# Supplementary Note: Substitutions in a Minibinder Against a Bacterial DNA Polymerase Beta Domain Protein Region

The target is a DNA polymerase, beta domain protein region, from Bacteria.

Target sequence: MNIKVSHAIHKKELLLQYQEQKQKERQLQETALQEAQRLALMLVEQFGIERVYLVGPLAYNKFTAGMKLELALEGIPTGTYASALGYLKQSSTFELDLIDLQQADTWTKLALKEKGKLLAKK

Starting binder sequence: DEELRRLADELSRIADRQRSWEAFRIGDKVQLLLKFRDDPLADDAVDELIRNLEAGIEKFRGNPAIAGVMRQLLPAAKRLRGRMRRARARQ

In silico complex, binder last:
Amino acid sequence: MNIKVSHAIHKKELLLQYQEQKQKERQLQETALQEAQRLALMLVEQFGIERVYLVGPLAYNKFTAGMKLELALEGIPTGTYASALGYLKQSSTFELDLIDLQQADTWTKLALKEKGKLLAKK
Amino acid sequence: DEELRRLADELSRIADRQRSWEAFRIGDKVQLLLKFRDDPLADDAVDELIRNLEAGIEKFRGNPAIAGVMRQLLPAAKRLRGRMRRARARQ
Repeated sequence: MNIKVSHAIHKKELLLQYQEQKQKERQLQETALQEAQRLALMLVEQFGIERVYLVGPLAYNKFTAGMKLELALEGIPTGTYASALGYLKQSSTFELDLIDLQQADTWTKLALKEKGKLLAKK
Repeated sequence: DEELRRLADELSRIADRQRSWEAFRIGDKVQLLLKFRDDPLADDAVDELIRNLEAGIEKFRGNPAIAGVMRQLLPAAKRLRGRMRRARARQ
């Protein structure tokens, strides 16, 4: 096989692998967003949480396999956090991080102001 | 502020190409701080950012592209902290 032809074939194979990877990442992000929206509605409707925002890598369109869905919760009724977390973990195959916005760190609060997405509210 | 924006954008672009959310987030933190510097939360945020940069320089020792930008960001962030502290003192 000619060396120039072999290099061209190898470059094309690498490009196709890259494009396939990017498509899988977009599909994962879409699936994760749909799941985040479903869970946010559960939190509002079943647990009385006032507002639920998407934060973290998914809010930045940087979500990849193995990351947690990060939801910031505003207005958690007293005594509700642990039961809500437990219920959602049983309901979803994604790993979850439910962040009480009242107790969130500075960067979560600032990032919410700029990039947070309201997913559900009462 | 131009220097910080340029360096932060460079860090976030390199981090995105290398799929490093942690490094990308540090660049994003610089941009958030520049936008919200007058927010009361910003004073604690700048100190935390400086600690994040110091730790990141060590963590990314084996990654000259990321660590190199962080080494340039660190003194710029300290200068921003100084400007913020002086602006607060005039009030």

All structures described here, and all effects on binding, are outputs of a structure prediction model; none has been measured in a laboratory.

## 1. D44E and E48L

The predicted change in binding for D44E together with E48L is an increase, and a plain one. Both positions lie on the binder's helix 3. In the starting design, D44 has no lasting contact with the target, while E48 hydrogen-bonds to and packs against target W107 but also sits near target D105, a residue of the same charge. After the change, E44 forms a hydrogen bond to target T106, and L48 keeps the packing on W107 without its charge. Binder D39 also comes to rest against target L110. A plausible reading is that losing a negative charge beside D105 helps, but the two substitutions arrive together and their shares cannot be separated. Both are carried forward, and the design bearing them becomes the template.

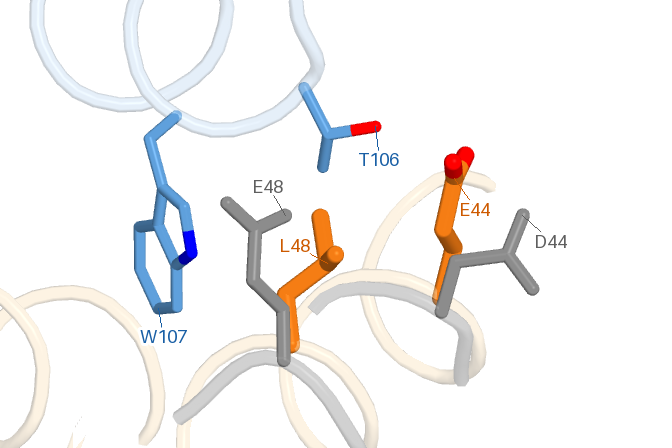
Close-up of D44E and E48L, with the old side chains in gray, the new ones in orange, and target residues T106 and W107 in blue. Dashes in these pictures mark polar contacts in a single prediction; some don't hold up in repeat predictions, and the text doesn't count them.

## 2. W21V and N52Y

Assessed with W21V and N52Y, the binder is predicted to underperform the template by a wide margin. W21, on helix 2, packs in the template against a cluster of target residues: G56, P57, Y60, K62 and M67. V21 keeps none of these contacts. On helix 3, N52 only grazes target W107, whereas Y52 packs against it, and binder L33 joins it there. Elsewhere, the salt bridges from D16 to K62 and from R19 to E25 disappear, as does the packing of F24 on Y60. Valine is probably too small to replace the broad surface of tryptophan, although this pair alone does not show how much Y52 contributes. The template stays as it was.

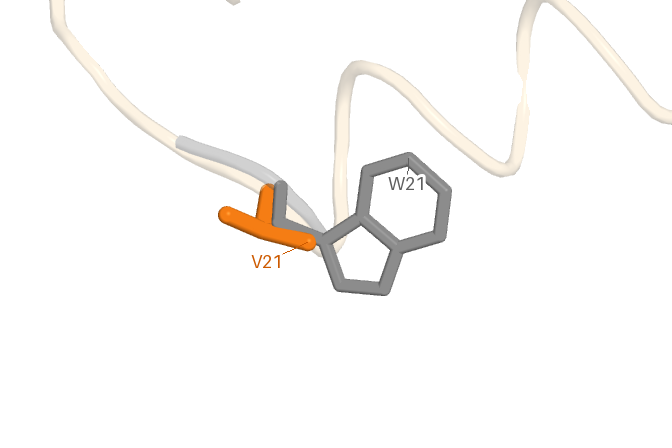
Close-up of W21V, with the old binder laid onto the new pose; no target residue is close enough to be drawn.

## 3. D28S

Once D28S is introduced, the predicted interaction between binder and target weakens, by a plain rather than a large amount. D28 is on helix 2, where it hydrogen-bonds to target Y60 and packs against it. S28 leaves only a marginal contact with that tyrosine. Serine is polar but shorter and uncharged, so it is probably a poorer partner for Y60 from this position. No other contact change accompanies the substitution, which makes the loss at Y60 the natural explanation. The aspartate is retained.

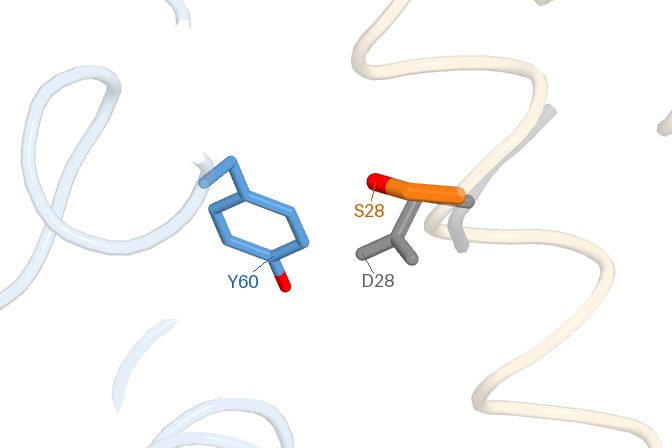
Close-up of D28S, with target residue Y60.

## 4. K29L and L33E

K29L with L33E is flagged as probably indistinguishable from the template in predicted binding. Both residues are on helix 2. K29 packs on target W107, and L29 does the same. L33 has only a slight contact with W107, which E33 gives up. The surroundings rearrange: binder W21 and R25 now pack on W107, and R25 forms a salt bridge with target D105, while A45 and L49 lose their packing on W107. These gains and losses may offset one another. The result suggests that W107 accepts a greasy side chain at position 29 about as well as lysine, though a small effect of one substitution could be hidden by the other. Neither is carried forward.

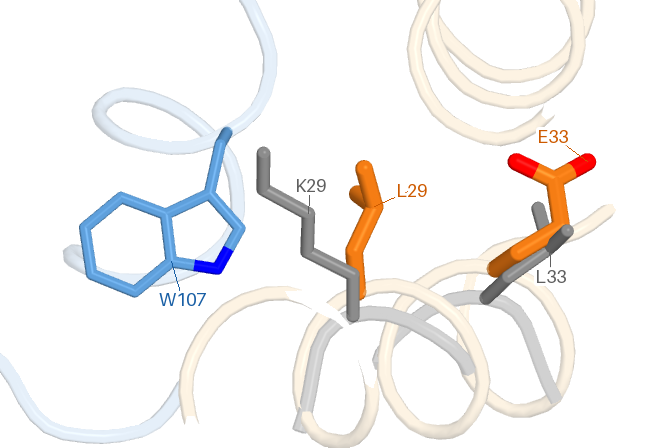
Close-up of K29L and L33E, with target residue W107.

## 5. L32F

L32F and its consequence for predicted complex formation: a large loss. L32 sits on helix 2 and packs on target W107, L110, A111 and E114. F32 touches the same four residues, so its own contacts do not account for the result. The differences are nearby: F36 no longer packs on target K113, D39 leaves L110, and L41 leaves K109. The larger aromatic ring may crowd a space that leucine fills well and disturb its neighbors. Keeping the same list of contacts is evidently no guarantee of an equally good predicted fit. The template keeps L32.

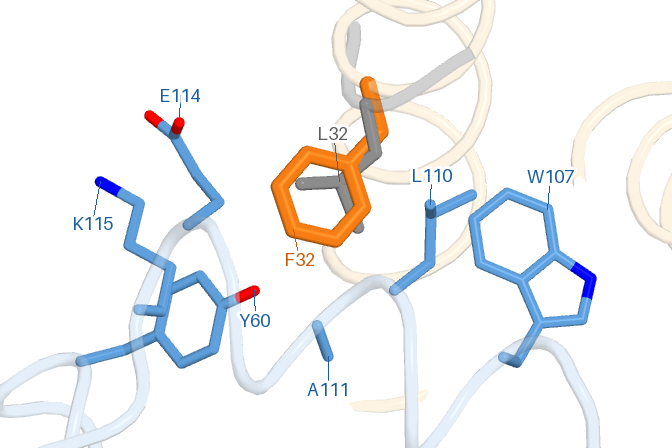
Close-up of L32F, with target residues Y60, W107, L110, A111, E114 and K115.

## 6. L41V

The predicted change in binding for L41V is a decrease, plain in size. L41 lies on helix 3 and packs against target K109 and L110. V41 holds on to L110 but exchanges K109 for T106, and binder D39 loses its packing on L110. Valine is as nonpolar as leucine but smaller, so the likely cost is reduced coverage of this patch rather than a mismatch in polarity. The substitution is not kept.

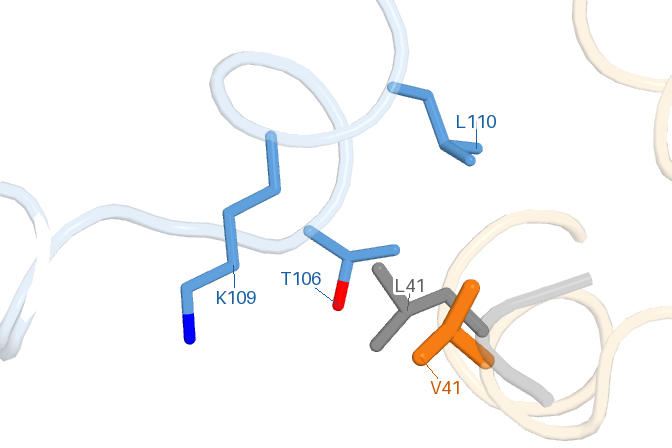
Close-up of L41V, with target residues T106, K109 and L110.

## 7. F36V and L41K

Assessed with F36V and L41K, the binder is predicted to fall far short of the template. F36, in the loop after helix 2, packs on target L110, K113 and E114; V36 keeps L110 and E114 but loses K113. At position 41, lysine still packs on L110 but no longer on K109. Smaller size at 36 and a positive charge near target lysines at 41 are both plausible handicaps. The round does not reveal which matters more, although the milder substitution L41V is already predicted to be unfavorable by itself. Both original residues remain.

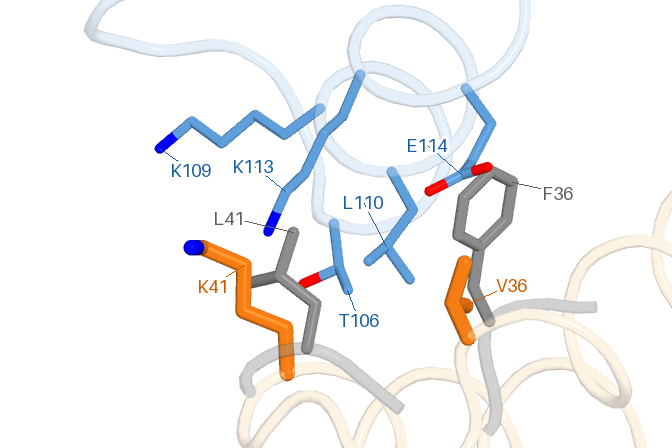
Close-up of F36V and L41K, with target residues T106, K109, L110, K113 and E114.

## 8. F24H and K35Q

Once F24H and K35Q are introduced, the predicted interaction with the target weakens greatly. Both positions are on helix 2. F24 packs on target Y60 and K62, but H24 retains only a faint contact with K62. K35 packs on target E114 and forms a salt bridge with it, whereas Q35 scarcely reaches that residue. Binder W21 also loses its packing on G56 and Y60, and D28 loses its hydrogen bond to Y60. Glutamine carries no charge to pair with E114, and histidine is smaller and more polar than phenylalanine. Either change could contribute, and their effects are not separated here. The template is unchanged.

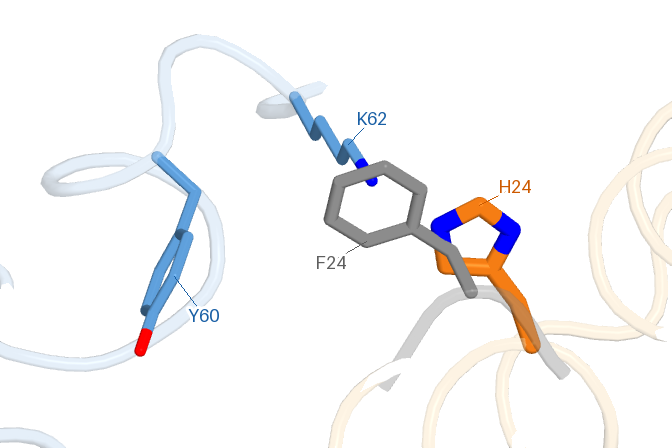
Close-up of F24H, with target residues Y60 and K62.

## 9. L32R

L32R is flagged as probably much looser than the template in predicted binding. In place of leucine's packing on target W107, L110, A111 and E114, R32 forms a salt bridge with E114 and packs on target K115, a residue of like charge. Binder L49 also loses its contact with W107. One new salt bridge apparently does not repay the lost nonpolar packing, and the nearby positive charge of K115 may add to the cost. L32 stays.

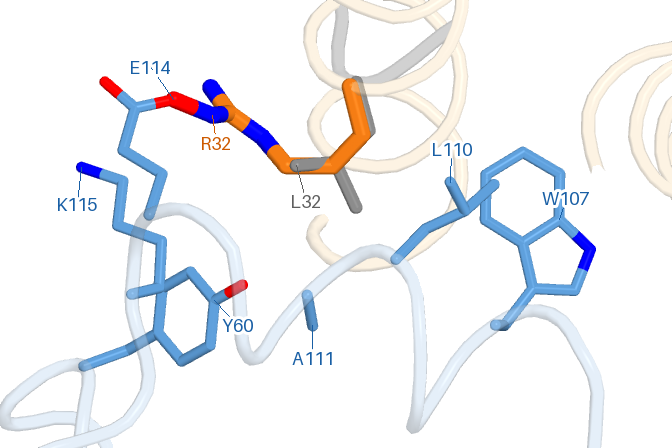
Close-up of L32R, with target residues Y60, W107, L110, A111, E114 and K115.

## 10. K35E and D39S

K35E with D39S and their consequence for predicted complex formation: a large loss. K35, on helix 2, is paired with target E114 through a salt bridge and packing. D39, in the following loop, forms a salt bridge with target K113 and packs on L110. With both substitutions present, the model does not place either new side chain dependably, so their contacts cannot be described. The charges still offer a likely reason: E35 would face a glutamate, and S39 has no charge to offer K113. This pair cannot divide the loss between the two positions. Neither substitution is kept.

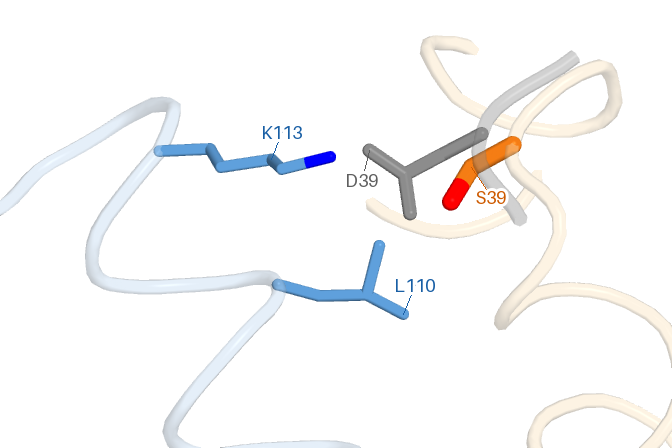
Close-up of D39S, with target residues L110 and K113.

## 11. E44Q and A45E

The predicted change in binding for E44Q with A45E is a large decrease. Both residues are on helix 3. Q44 preserves the hydrogen bond to target T106 that E44 makes. A45 packs on target W107, and E45 appears to gain on it, packing on both T106 and W107 and hydrogen-bonding to the backbone of W107. Yet F36 loses K113, D39 loses L110, and L41 loses K109. The new contacts at 44 and 45 therefore do not explain the decline. A larger, charged side chain in place of alanine may disturb the surrounding packing, but the pair leaves this unproven. The template keeps E44 and A45.

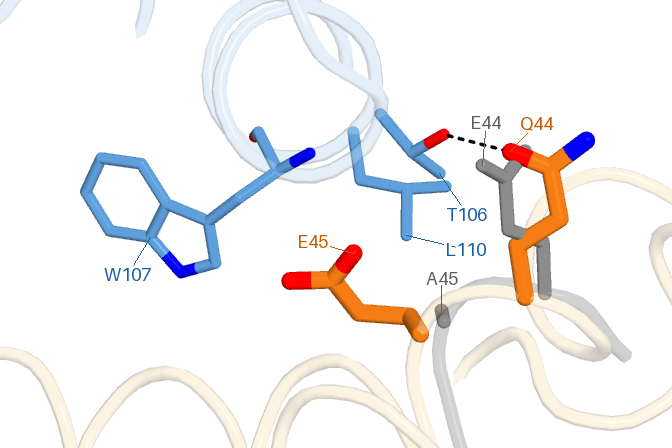
Close-up of E44Q and A45E, with target residues T106, W107 and L110.

## 12. K35E

Assessed with K35E alone, the binder is predicted to underperform the template by a wide margin. K35 packs on target E114 and forms a salt bridge with it; E35 makes no lasting contact with the target. The simplest inference is that reversing the charge turns attraction to E114 into repulsion. This round isolates the substitution from D39S, showing that K35E is enough to produce a large predicted loss without it. Lysine remains at 35.

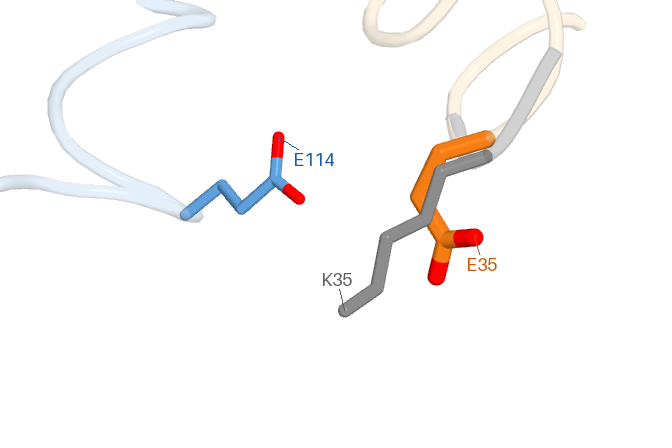
Close-up of K35E, with target residue E114.

## 13. D16E and W21E

Once D16E and W21E are introduced, the predicted interaction weakens greatly. D16, on helix 1, forms a salt bridge with target K62, and W21, on helix 2, packs on G56, P57, Y60, K62 and M67. Neither E16 nor E21 makes a lasting contact with the target. The R19 salt bridge to E25 and the packing of F24 on Y60 and K62 vanish as well. A smaller, charged residue is probably a poor substitute for tryptophan's wide aromatic surface. D16E preserves the charge, but its own effect remains unknown. Both original residues stay.

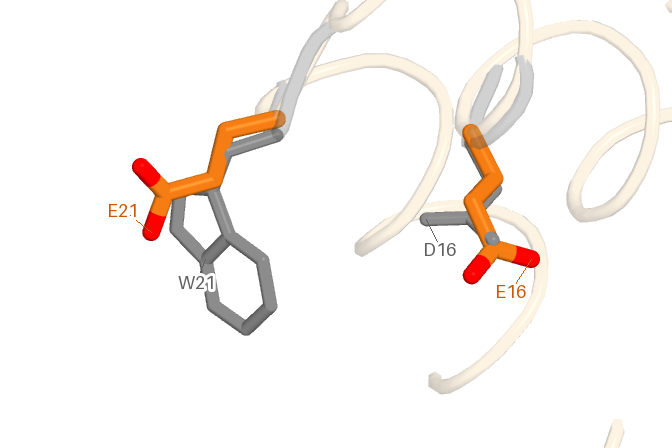
Close-up of D16E and W21E, with the old binder laid onto the new pose; no target residue is close enough to be drawn.

## 14. L32I

L32I is flagged as probably indistinguishable from the template in predicted binding. I32 packs on the same target residues as L32: W107, L110, A111 and E114. Binder L49 loses its packing on W107, while the backbone of A45 gains a hydrogen bond to that tryptophan. Isoleucine matches leucine in size and nonpolar character, which probably explains why it is tolerated. With no predicted advantage, the substitution is not carried forward.

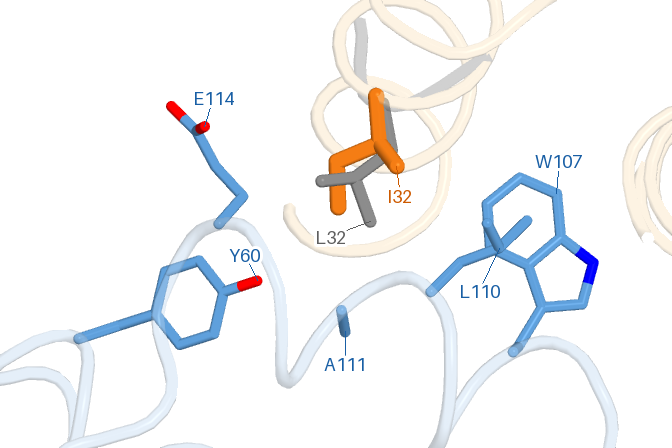
Close-up of L32I, with target residues Y60, W107, L110, A111 and E114.

## 15. F36N and L41F

F36N with L41F and their consequence for predicted complex formation: a large loss. In the loop, N36 still packs on target L110 and hydrogen-bonds to K113 and E114, but it gives up the packing that F36 has on those two residues. On helix 3, F41 packs on T106 instead of K109 and L110. Polar asparagine probably covers this patch less well than phenylalanine, and the larger ring at 41 does not preserve leucine's contacts. The two effects remain entangled. The template is again unchanged.

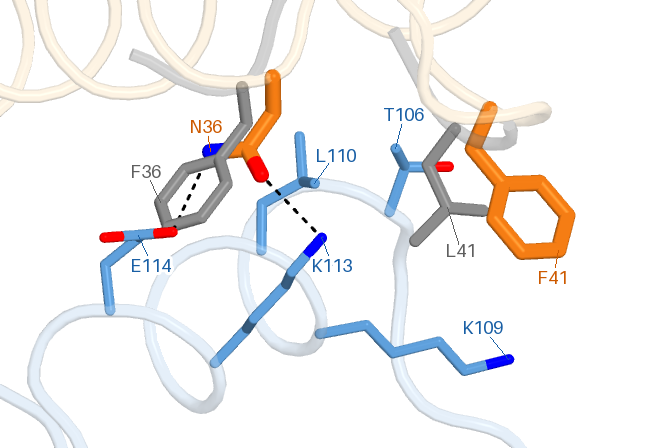
Close-up of F36N and L41F, with target residues T106, K109, L110, K113 and E114.

## 16. K29R

The predicted change in binding for K29R is an increase, plain in size. K29, on helix 2, packs on target W107, and R29 continues to do so. The one contact gained is elsewhere: N52, on helix 3, now hydrogen-bonds to W107. Arginine keeps the positive charge while offering a larger, flat end group, which may suit an aromatic partner better. The contact list alone does not establish that cause. K29R is carried forward, joining D44E and E48L in the new template.

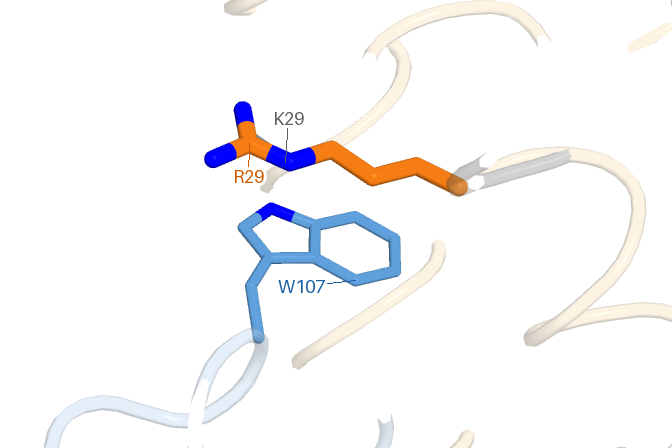
Close-up of K29R, with target residue W107.

## 17. W21Y and R29L

Assessed with W21Y and R29L, the binder is predicted to perform far worse than the template. Y21 keeps the packing on target G56, P57 and K62 but loses Y60 and M67. L29 still packs on W107, as R29 does. Around them, R25 gains packing on W107 and E44 on T106, while A45 and L49 leave W107 and L48 leaves T106. Tyrosine is aromatic but smaller than tryptophan, so incomplete coverage is a reasonable inference. R29L may also contribute, and the pair does not settle the balance. Neither substitution is kept.

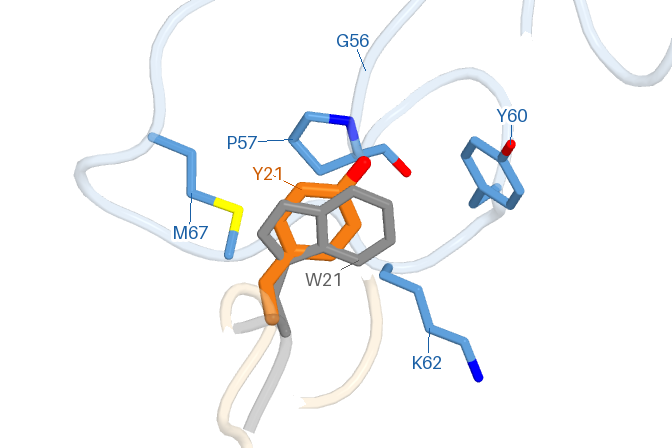
Close-up of W21Y, with target residues G56, P57, Y60, K62 and M67.

## Final design

The overall best design is the template from round 16, carrying K29R, D44E and E48L. It is predicted to bind far better than the starting design, and its modelled interface is confident.

Final binder sequence: DEELRRLADELSRIADRQRSWEAFRIGDRVQLLLKFRDDPLADEAVDLLIRNLEAGIEKFRGNPAIAGVMRQLLPAAKRLRGRMRRARARQ

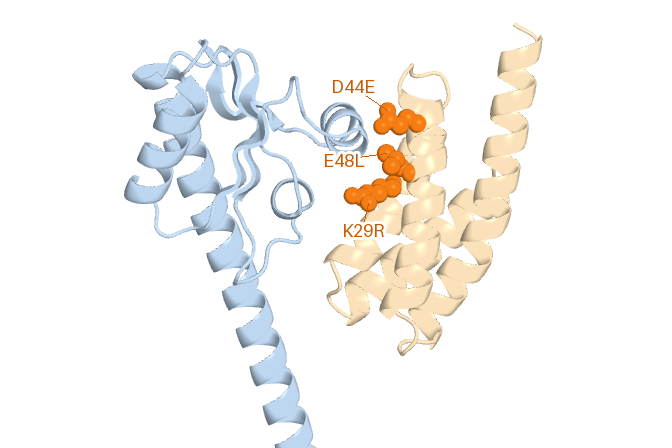
The whole final complex, with the target in pale blue, the binder in pale orange, and the side chains that differ from the start as orange spheres.

## What this target wants from a binder

The predictions favor a broad nonpolar interface framed by matched charges. At position 21, they favor tryptophan, set against target G56, P57, Y60, K62 and M67. Valine, glutamate and tyrosine all accompany large predicted losses, though always alongside a second substitution. F24 supports the same region, but its replacement is tested only in a pair.

Position 32 needs a mid-sized nonpolar side chain facing W107, L110, A111 and E114: leucine and isoleucine are predicted to be equivalent, while phenylalanine and arginine are strongly disfavored. Leucine is also the best choice seen at 41, where valine alone is predicted to be worse. Phenylalanine is favored at 36, although both alternatives there are tested together with changes at 41.

Charge should complement the target. A positive residue at 35 suits E114, and a glutamate there is clearly disfavored. D39 faces K113 and D16 faces K62, but their individual importance is not isolated. D28 is favored over serine opposite Y60.

Around W107, arginine is favored over lysine at 29, and the pair E44 and L48 is favored over the original D44 and E48. Small A45 is the safer choice, with some doubt because A45E is tested only with E44Q. Above all, the predictions advise against shrinking the tryptophan at 21, crowding or charging position 32, reversing the charge at 35, or trusting a new contact without checking whether its neighbors hold.